Interviewer: The target is a type II toxin-antitoxin system VapC family toxin from Brevundimonas sp., and the starting design is a 63-residue minibinder.

Target sequence: MSDYLDASALVSVLLGEPTSRAVRAHLRLGSAEPIISSFGVGECSAAIAGLVVMGRKTESEAVALLTALDEWVATSATLGPIRDSDITEANRIVRRFDLKLRLPDAIHVATARRMNARLITLDRRMAAAANALGIACINPTEISV

Starting design: MENGAFLTEAFFRAFDELERIGKIKDPEEKKEAFQEFYNKVSDPAGKITIKNAIKEQYGVEID

This is the structural model for those sequences.
Amino acid sequence: MSDYLDASALVSVLLGEPTSRAVRAHLRLGSAEPIISSFGVGECSAAIAGLVVMGRKTESEAVALLTALDEWVATSATLGPIRDSDITEANRIVRRFDLKLRLPDAIHVATARRMNARLITLDRRMAAAANALGIACINPTEISV
Amino acid sequence: MENGAFLTEAFFRAFDELERIGKIKDPEEKKEAFQEFYNKVSDPAGKITIKNAIKEQYGVEID
Repeated sequence: MSDYLDASALVSVLLGEPTSRAVRAHLRLGSAEPIISSFGVGECSAAIAGLVVMGRKTESEAVALLTALDEWVATSATLGPIRDSDITEANRIVRRFDLKLRLPDAIHVATARRMNARLITLDRRMAAAANALGIACINPTEISV
Repeated sequence: MENGAFLTEAFFRAFDELERIGKIKDPEEKKEAFQEFYNKVSDPAGKITIKNAIKEQYGVEID
């Protein structure tokens, strides 16, 4: 079973955040290429761009981080396309009010389910929703459910 | 040479080195070791990631 990385996990590693240690440990031991969706790449790009907008990184620094992301995706990850069926399923998921998911999170859950992949996320709400839906999921900073 | 290129084995080993340096007890010695290691990183993204990690994970400000 392949790992599907949501943007939170990948951004943590790219920026060297405190949570990145657990994500790095998980990725280093993996035997198969991780999956990242085109939507997940877009979310990583938006997070990095946000740092420039907030004045926390220069444009030059952001370009360096985005280049590293692109090179990793091209050489070491499986880029998973988003399909219209993922959006349809995400719409169904957000209508389950008990899951309390926003649409971007539901897209990751739906896409990971379609790909029969294990969802790797640092978002506790996304992990809880995946568990409630019977989807394999790990938050590397917590004990696996 | 791209030392510390994202998610390569060199990248993972760079963080092993940060963990080793982070165990140094003398604060001044620890800061100097972090600074020296950072100065040796050639990969532009790796320098950004490592400098941010030193601050956010170890609480050390380097130049």

How does the binder sit?

Designer: The structures, like every change in binding, are computed rather than measured. The binder's loop residues Phe6 and Leu7 cover a hydrophobic patch that includes the target's Val13 and Trp72. Its first helix lays phenylalanines and acidic side chains against the target's Arg21, Arg24 and Arg28. Its third helix runs past the target's Leu14, Leu65 and the loop at Gly16.

Interviewer: What comes of the first round, glutamate 19 to alanine with threonine 49 to asparagine?

Designer: Predicted binding is much weaker, and no reliable pose emerges. In the starting design, Glu19 forms salt bridges with the target's Arg21 and Arg24, while Thr49 rests against its Leu14 and hydrogen-bonds to that backbone. Alanine removes the charge and asparagine is more polar, so either could be responsible.

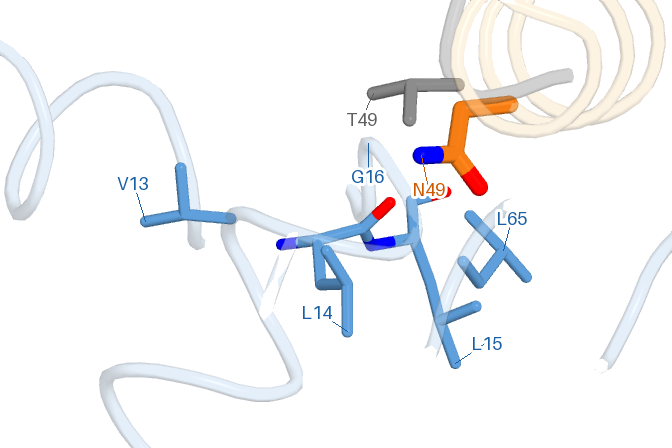
Threonine 49 to asparagine, overlaid on the earlier pose near the target's Leu14 and Leu65, with the old side chain gray, the new one orange and target residues blue. Dashes in these pictures mark polar contacts in a single prediction; the text counts only contacts that most of the models share.

Interviewer: And phenylalanine 15 to tyrosine with proline 44 to alanine?

Designer: Predicted affinity is lower. Tyr15 lies against the target's Arg24 as phenylalanine does, and position 44 only grazes the target's Ala64 either way. The binder's Glu19 stops packing against Arg21, but neither replacement can be singled out.

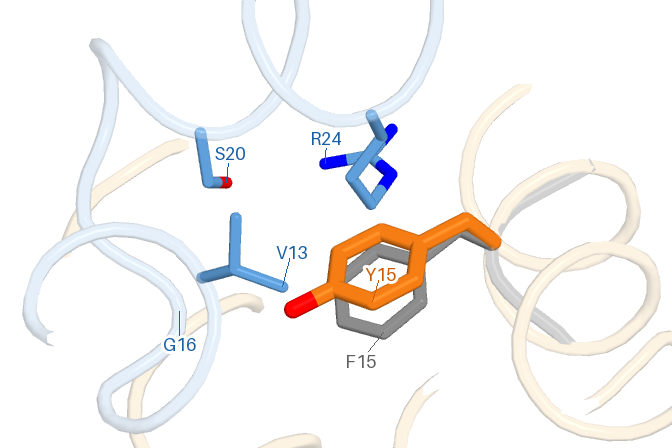
Phenylalanine 15 to tyrosine, with the target's Val13, Gly16, Ser20 and Arg24.

Interviewer: What about phenylalanine 15 to lysine?

Designer: Predicted affinity decreases sharply, leaving no dependable pose. A ring that lies against the target's Arg24 gives way to a positive charge, which the arginines probably repel. The starting design remains the parent sequence.

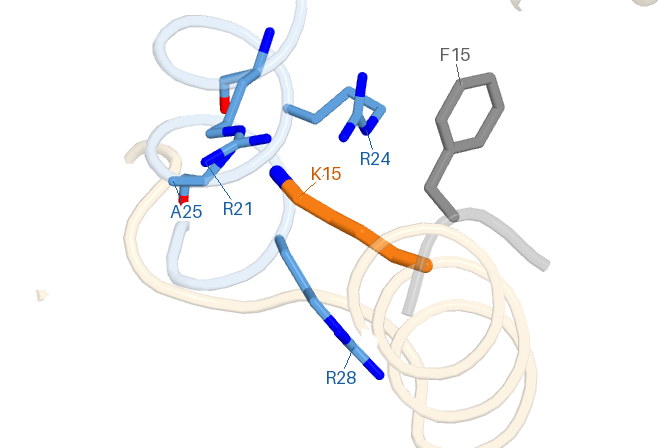
Phenylalanine 15 to lysine, overlaid on the earlier pose beside the target's Arg21, Arg24 and Arg28.

Interviewer: Arginine 13 to lysine, together with asparagine 52 to aspartate?

Designer: That pair gives far weaker predicted binding and an uncertain placement. In the parent sequence, Arg13 only brushes the target's Arg28, and Asn52 hydrogen-bonds to the backbone of its Leu15. Aspartate lacks asparagine's amide donor, though the cost can't be assigned to one replacement.

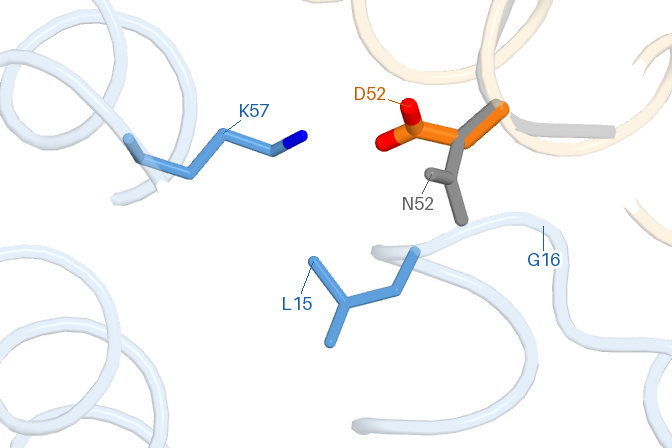
Asparagine 52 to aspartate, overlaid on the earlier pose near the target's Leu15, Gly16 and Lys57.

Interviewer: How does phenylalanine 12 to proline fare with asparagine 52 to glutamine?

Designer: Predicted affinity is far lower, with no trustworthy pose. Phe12 ordinarily nestles among the target's Arg24, Leu27 and Arg28. Proline removes that ring and tends to disrupt helices, while the longer glutamine may misplace the amide that bonds to the target's Leu15. Both could contribute.

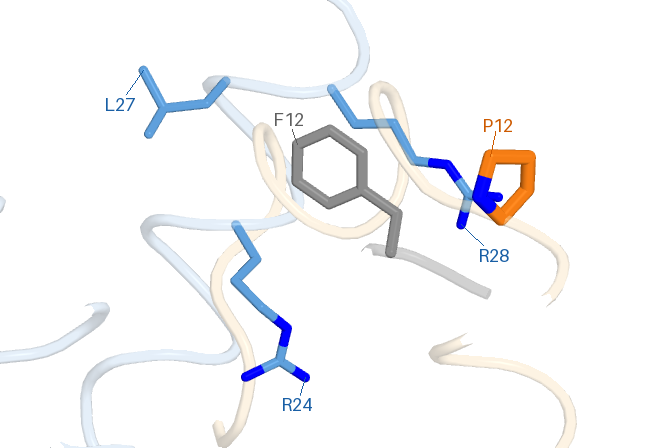
Phenylalanine 12 to proline, overlaid on the earlier pose against the target's Arg24, Leu27 and Arg28.

Interviewer: What happens with glutamate 19 to aspartate and tyrosine 58 to arginine?

Designer: Predicted binding is much weaker, and the pose is unresolved. Aspartate keeps the charge but may fall short of the target's Arg21 and Arg24. Tyr58 hardly reaches Arg21, and an arginine in its place could add repulsion.

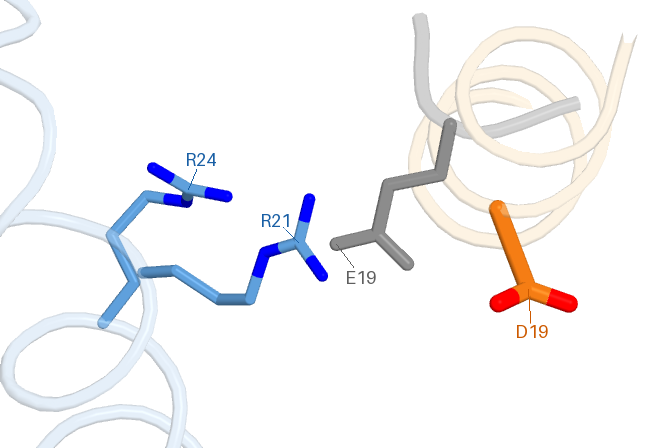
Glutamate 19 to aspartate, overlaid on the earlier pose by the target's Arg21 and Arg24.

Interviewer: And threonine 49 to isoleucine?

Designer: Predicted affinity increases, and this becomes the parent sequence. Threonine's hydrogen bond to the target's Leu14 backbone disappears, but isoleucine keeps the packing against Leu14 and also reaches Leu65. Nonpolar contact between these leucines seems worth more than the polar bond.

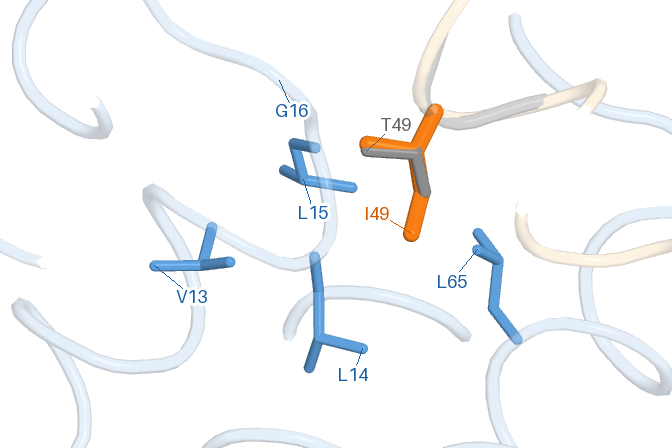
Threonine 49 to isoleucine, with the target's Val13, Leu14, Leu15, Gly16 and Leu65.

Interviewer: On that background, what does phenylalanine 15 to tyrosine do alone?

Designer: Predicted affinity is essentially unchanged, so Phe15 stays. Either ring lies against the target's Arg24, and the hydroxyl appears tolerated. The binder's Leu7 and Glu56 pick up packing with the target's Val13 and Pro18, respectively, to no evident benefit.

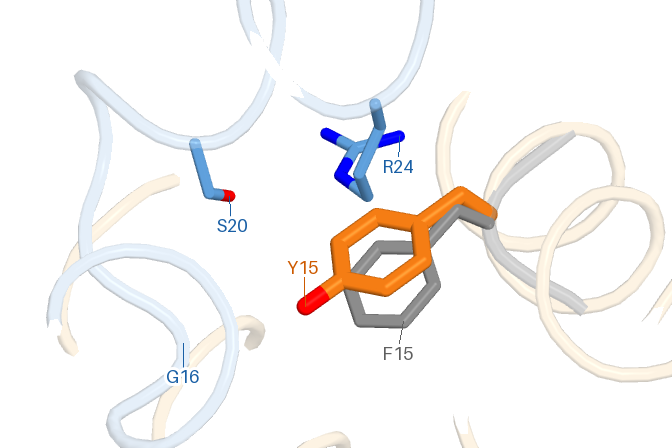
Phenylalanine 15 to tyrosine, beside the target's Gly16, Ser20 and Arg24.

Interviewer: What about asparagine 52 to aspartate with glutamate 56 to asparagine?

Designer: Predicted binding is stronger, and both join Ile49 in the parent sequence. Position 52 trades its hydrogen bond to the target's Leu15 backbone for a salt bridge with Lys57. Position 56, previously just skimming the target's Gly16 and Pro18, now hydrogen-bonds to the backbone of Leu15 and Gly16. Asn56 may take over the donor role, which would help explain why Asp52 fares differently here than alongside Lys13. Neither replacement is isolated.

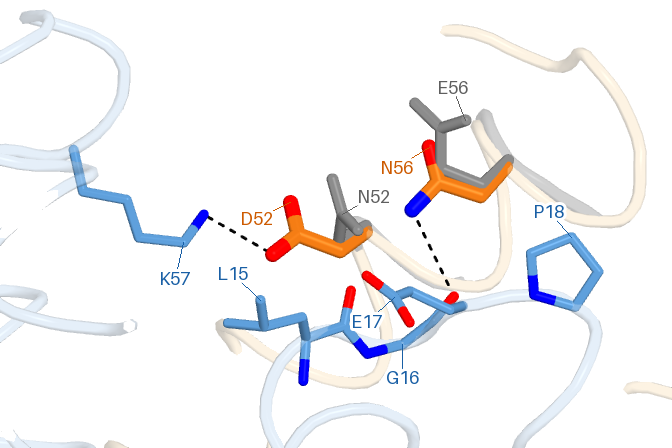
Asparagine 52 to aspartate and glutamate 56 to asparagine, with the target's Leu15 through Pro18 and Lys57.

Interviewer: What does phenylalanine 12 to tyrosine do?

Designer: Predicted affinity decreases steeply, and no convincing pose remains. Only a hydroxyl is added, so the ring's niche among the target's Arg24, Leu27 and Arg28 may be too tight or too nonpolar for it.

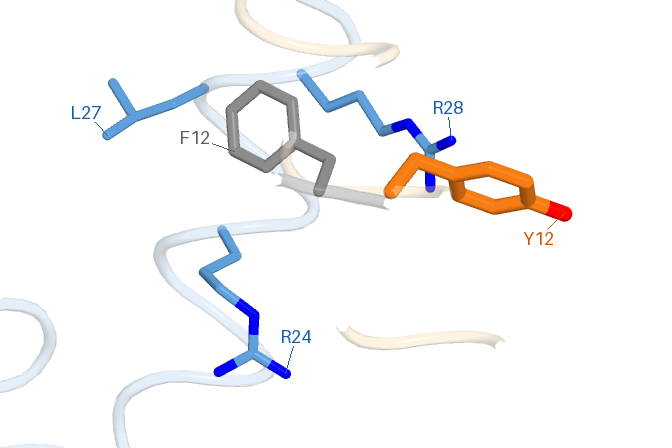
Phenylalanine 12 to tyrosine, overlaid on the earlier pose among the target's Arg24, Leu27 and Arg28.

Interviewer: And phenylalanine 12 to tyrosine with phenylalanine 15 to methionine?

Designer: Again predicted binding is far weaker, without a reliable pose. Both rings that lean on the target's Arg24 are altered. Tyr12 alone does comparable damage, so this says little about methionine.

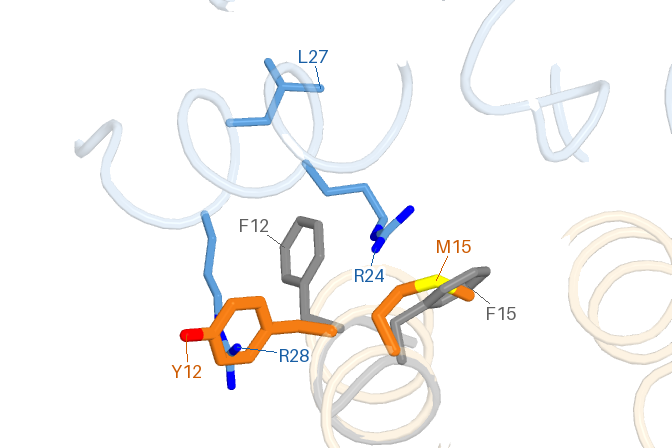
Phenylalanine 12 to tyrosine and phenylalanine 15 to methionine, overlaid on the earlier pose near the target's Arg24, Leu27 and Arg28.

Interviewer: How about phenylalanine 11 to tyrosine with alanine 53 to glycine?

Designer: Predicted affinity is lower. Phe11 sits against the target's Val13, whereas tyrosine only grazes Val13 and Arg24. Position 53 scarcely meets the target's Gly16 either way, but glycine may loosen the helix, and the binder's Asn56 loses its bond to Leu15. Their separate effects are unknown.

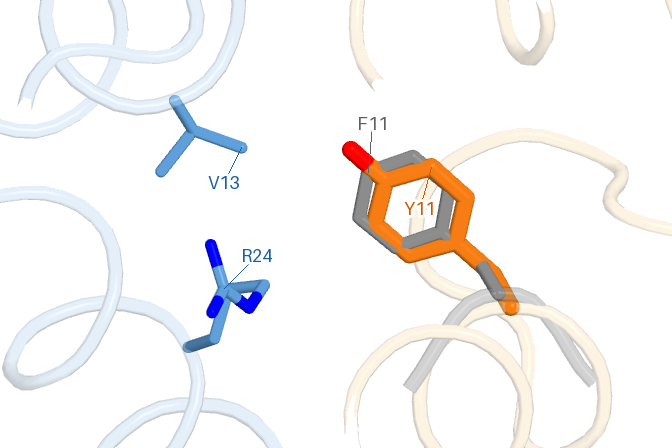
Phenylalanine 11 to tyrosine, with the target's Val13 and Arg24.

Interviewer: Phenylalanine 12 to tyrosine, paired with isoleucine 48 to valine?

Designer: Predicted affinity is much lower, and the binder has no clear placement. Valine shortens a side chain that rests on the target's Glu61 and Leu65, but Tyr12 could account for the whole loss.

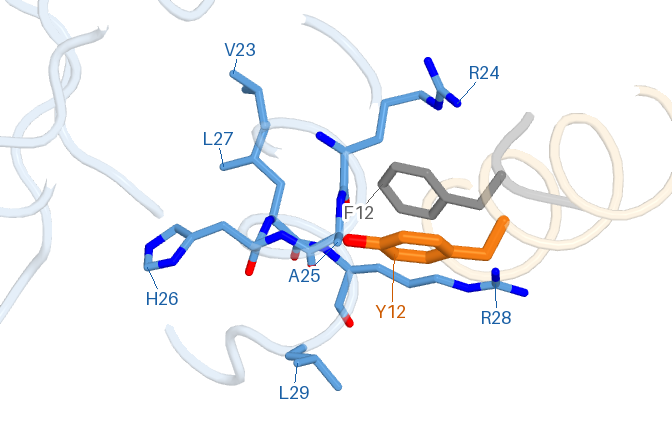
Phenylalanine 12 to tyrosine, overlaid on the earlier pose along the target's Val23 through Leu29.

Interviewer: What comes of isoleucine 49 to phenylalanine?

Designer: Predicted binding is far weaker. The ring still meets the target's Leu14 and Leu65 and extends to Ala68. However, the binder's Ala45 shifts from Leu65 to Ala64, and Asn56 loses its bond to Leu15, although Phe11 gains contact with Arg24. The extra bulk probably displaces the third helix.

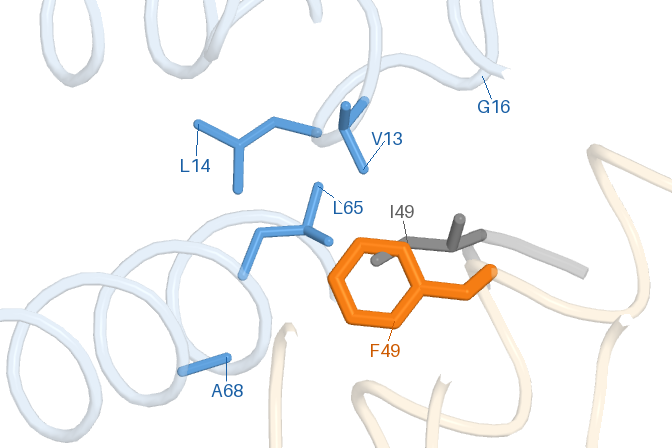
Isoleucine 49 to phenylalanine, with the target's Leu14, Leu65 and Ala68.

Interviewer: And phenylalanine 15 to methionine by itself?

Designer: Predicted affinity decreases. Methionine still touches the target's Arg24, and the binder's Phe11 and Glu19 gain packing and a salt bridge there, but Asn56 loses its bond to Gly16. The contacts don't clearly explain the result. A flat ring may simply suit arginine better, consistent with tyrosine being tolerated.

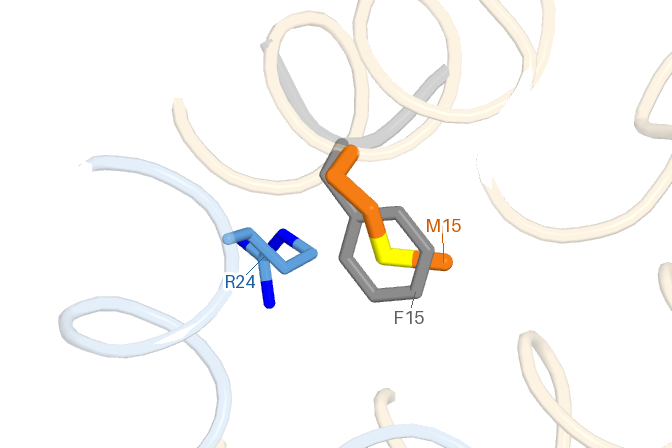
Phenylalanine 15 to methionine, beside the target's Arg24.

Interviewer: What about phenylalanine 15 to methionine with isoleucine 49 to threonine?

Designer: Predicted binding is much weaker. Met15 stays against the target's Arg24. Thr49 regains the Leu14 backbone bond but gives up packing on Leu14 and Leu65. Despite some new contacts elsewhere, the binder's Phe12 leaves Leu27 and Asn56 loses its Gly16 bond. The drop exceeds that for methionine alone, which supports isoleucine at 49.

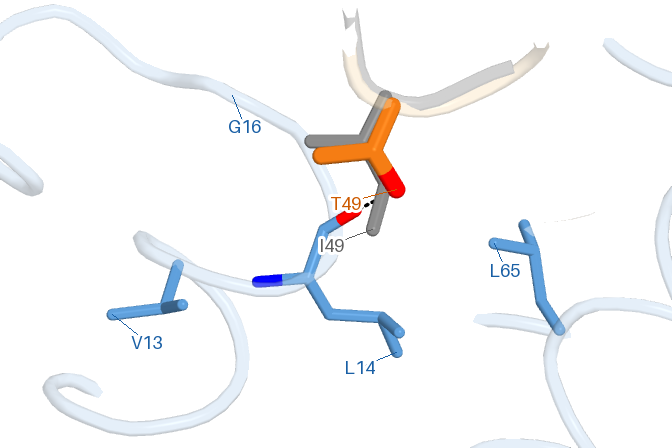
Isoleucine 49 to threonine, with the target's Val13, Leu14, Gly16 and Leu65.

Interviewer: Which design comes out best overall?

Designer: The one carrying threonine 49 to isoleucine, asparagine 52 to aspartate and glutamate 56 to asparagine. Its predicted affinity is far higher than the starting design's, and its interface is modelled with confidence.

Its sequence: MENGAFLTEAFFRAFDELERIGKIKDPEEKKEAFQEFYNKVSDPAGKIIIKDAIKNQYGVEID

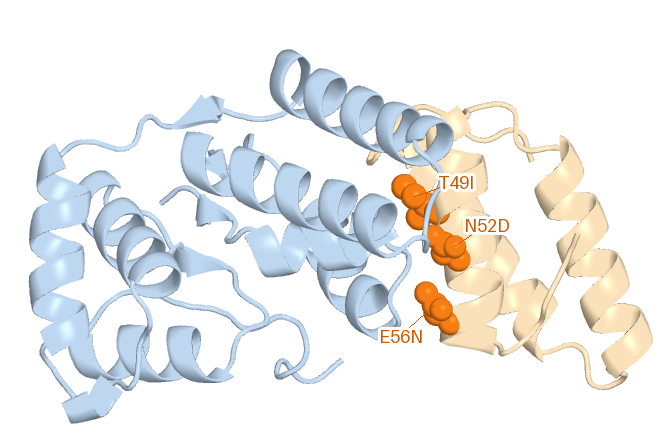
The final complex, with the target pale blue, the binder pale orange and the side chains that differ from the start as orange spheres.

Interviewer: So what does this target want from a binder?

Designer: Along the target's arginine-rich helix, the predictions favor phenylalanine at binder position 12, an aromatic ring at 15, and retaining Phe11 and Glu19, though those two change only in pairs. The binder's Phe6 and Leu7 cover the hydrophobic patch, and Glu9 and Asp16 pair with the target's Arg28, all untested by replacement.

On the binder's third helix, they favor a medium-sized, branched hydrophobic residue at 49, between the target's Leu14 and Leu65 and supported by the binder's Ala45 and Ile48. They also favor Asp52 and Asn56 together, an acid for the target's Lys57 and an amide for its Leu15 and Gly16 backbone. They argue against tyrosine at 12, lysine or methionine at 15, and either a polar side chain or a bulky ring at 49.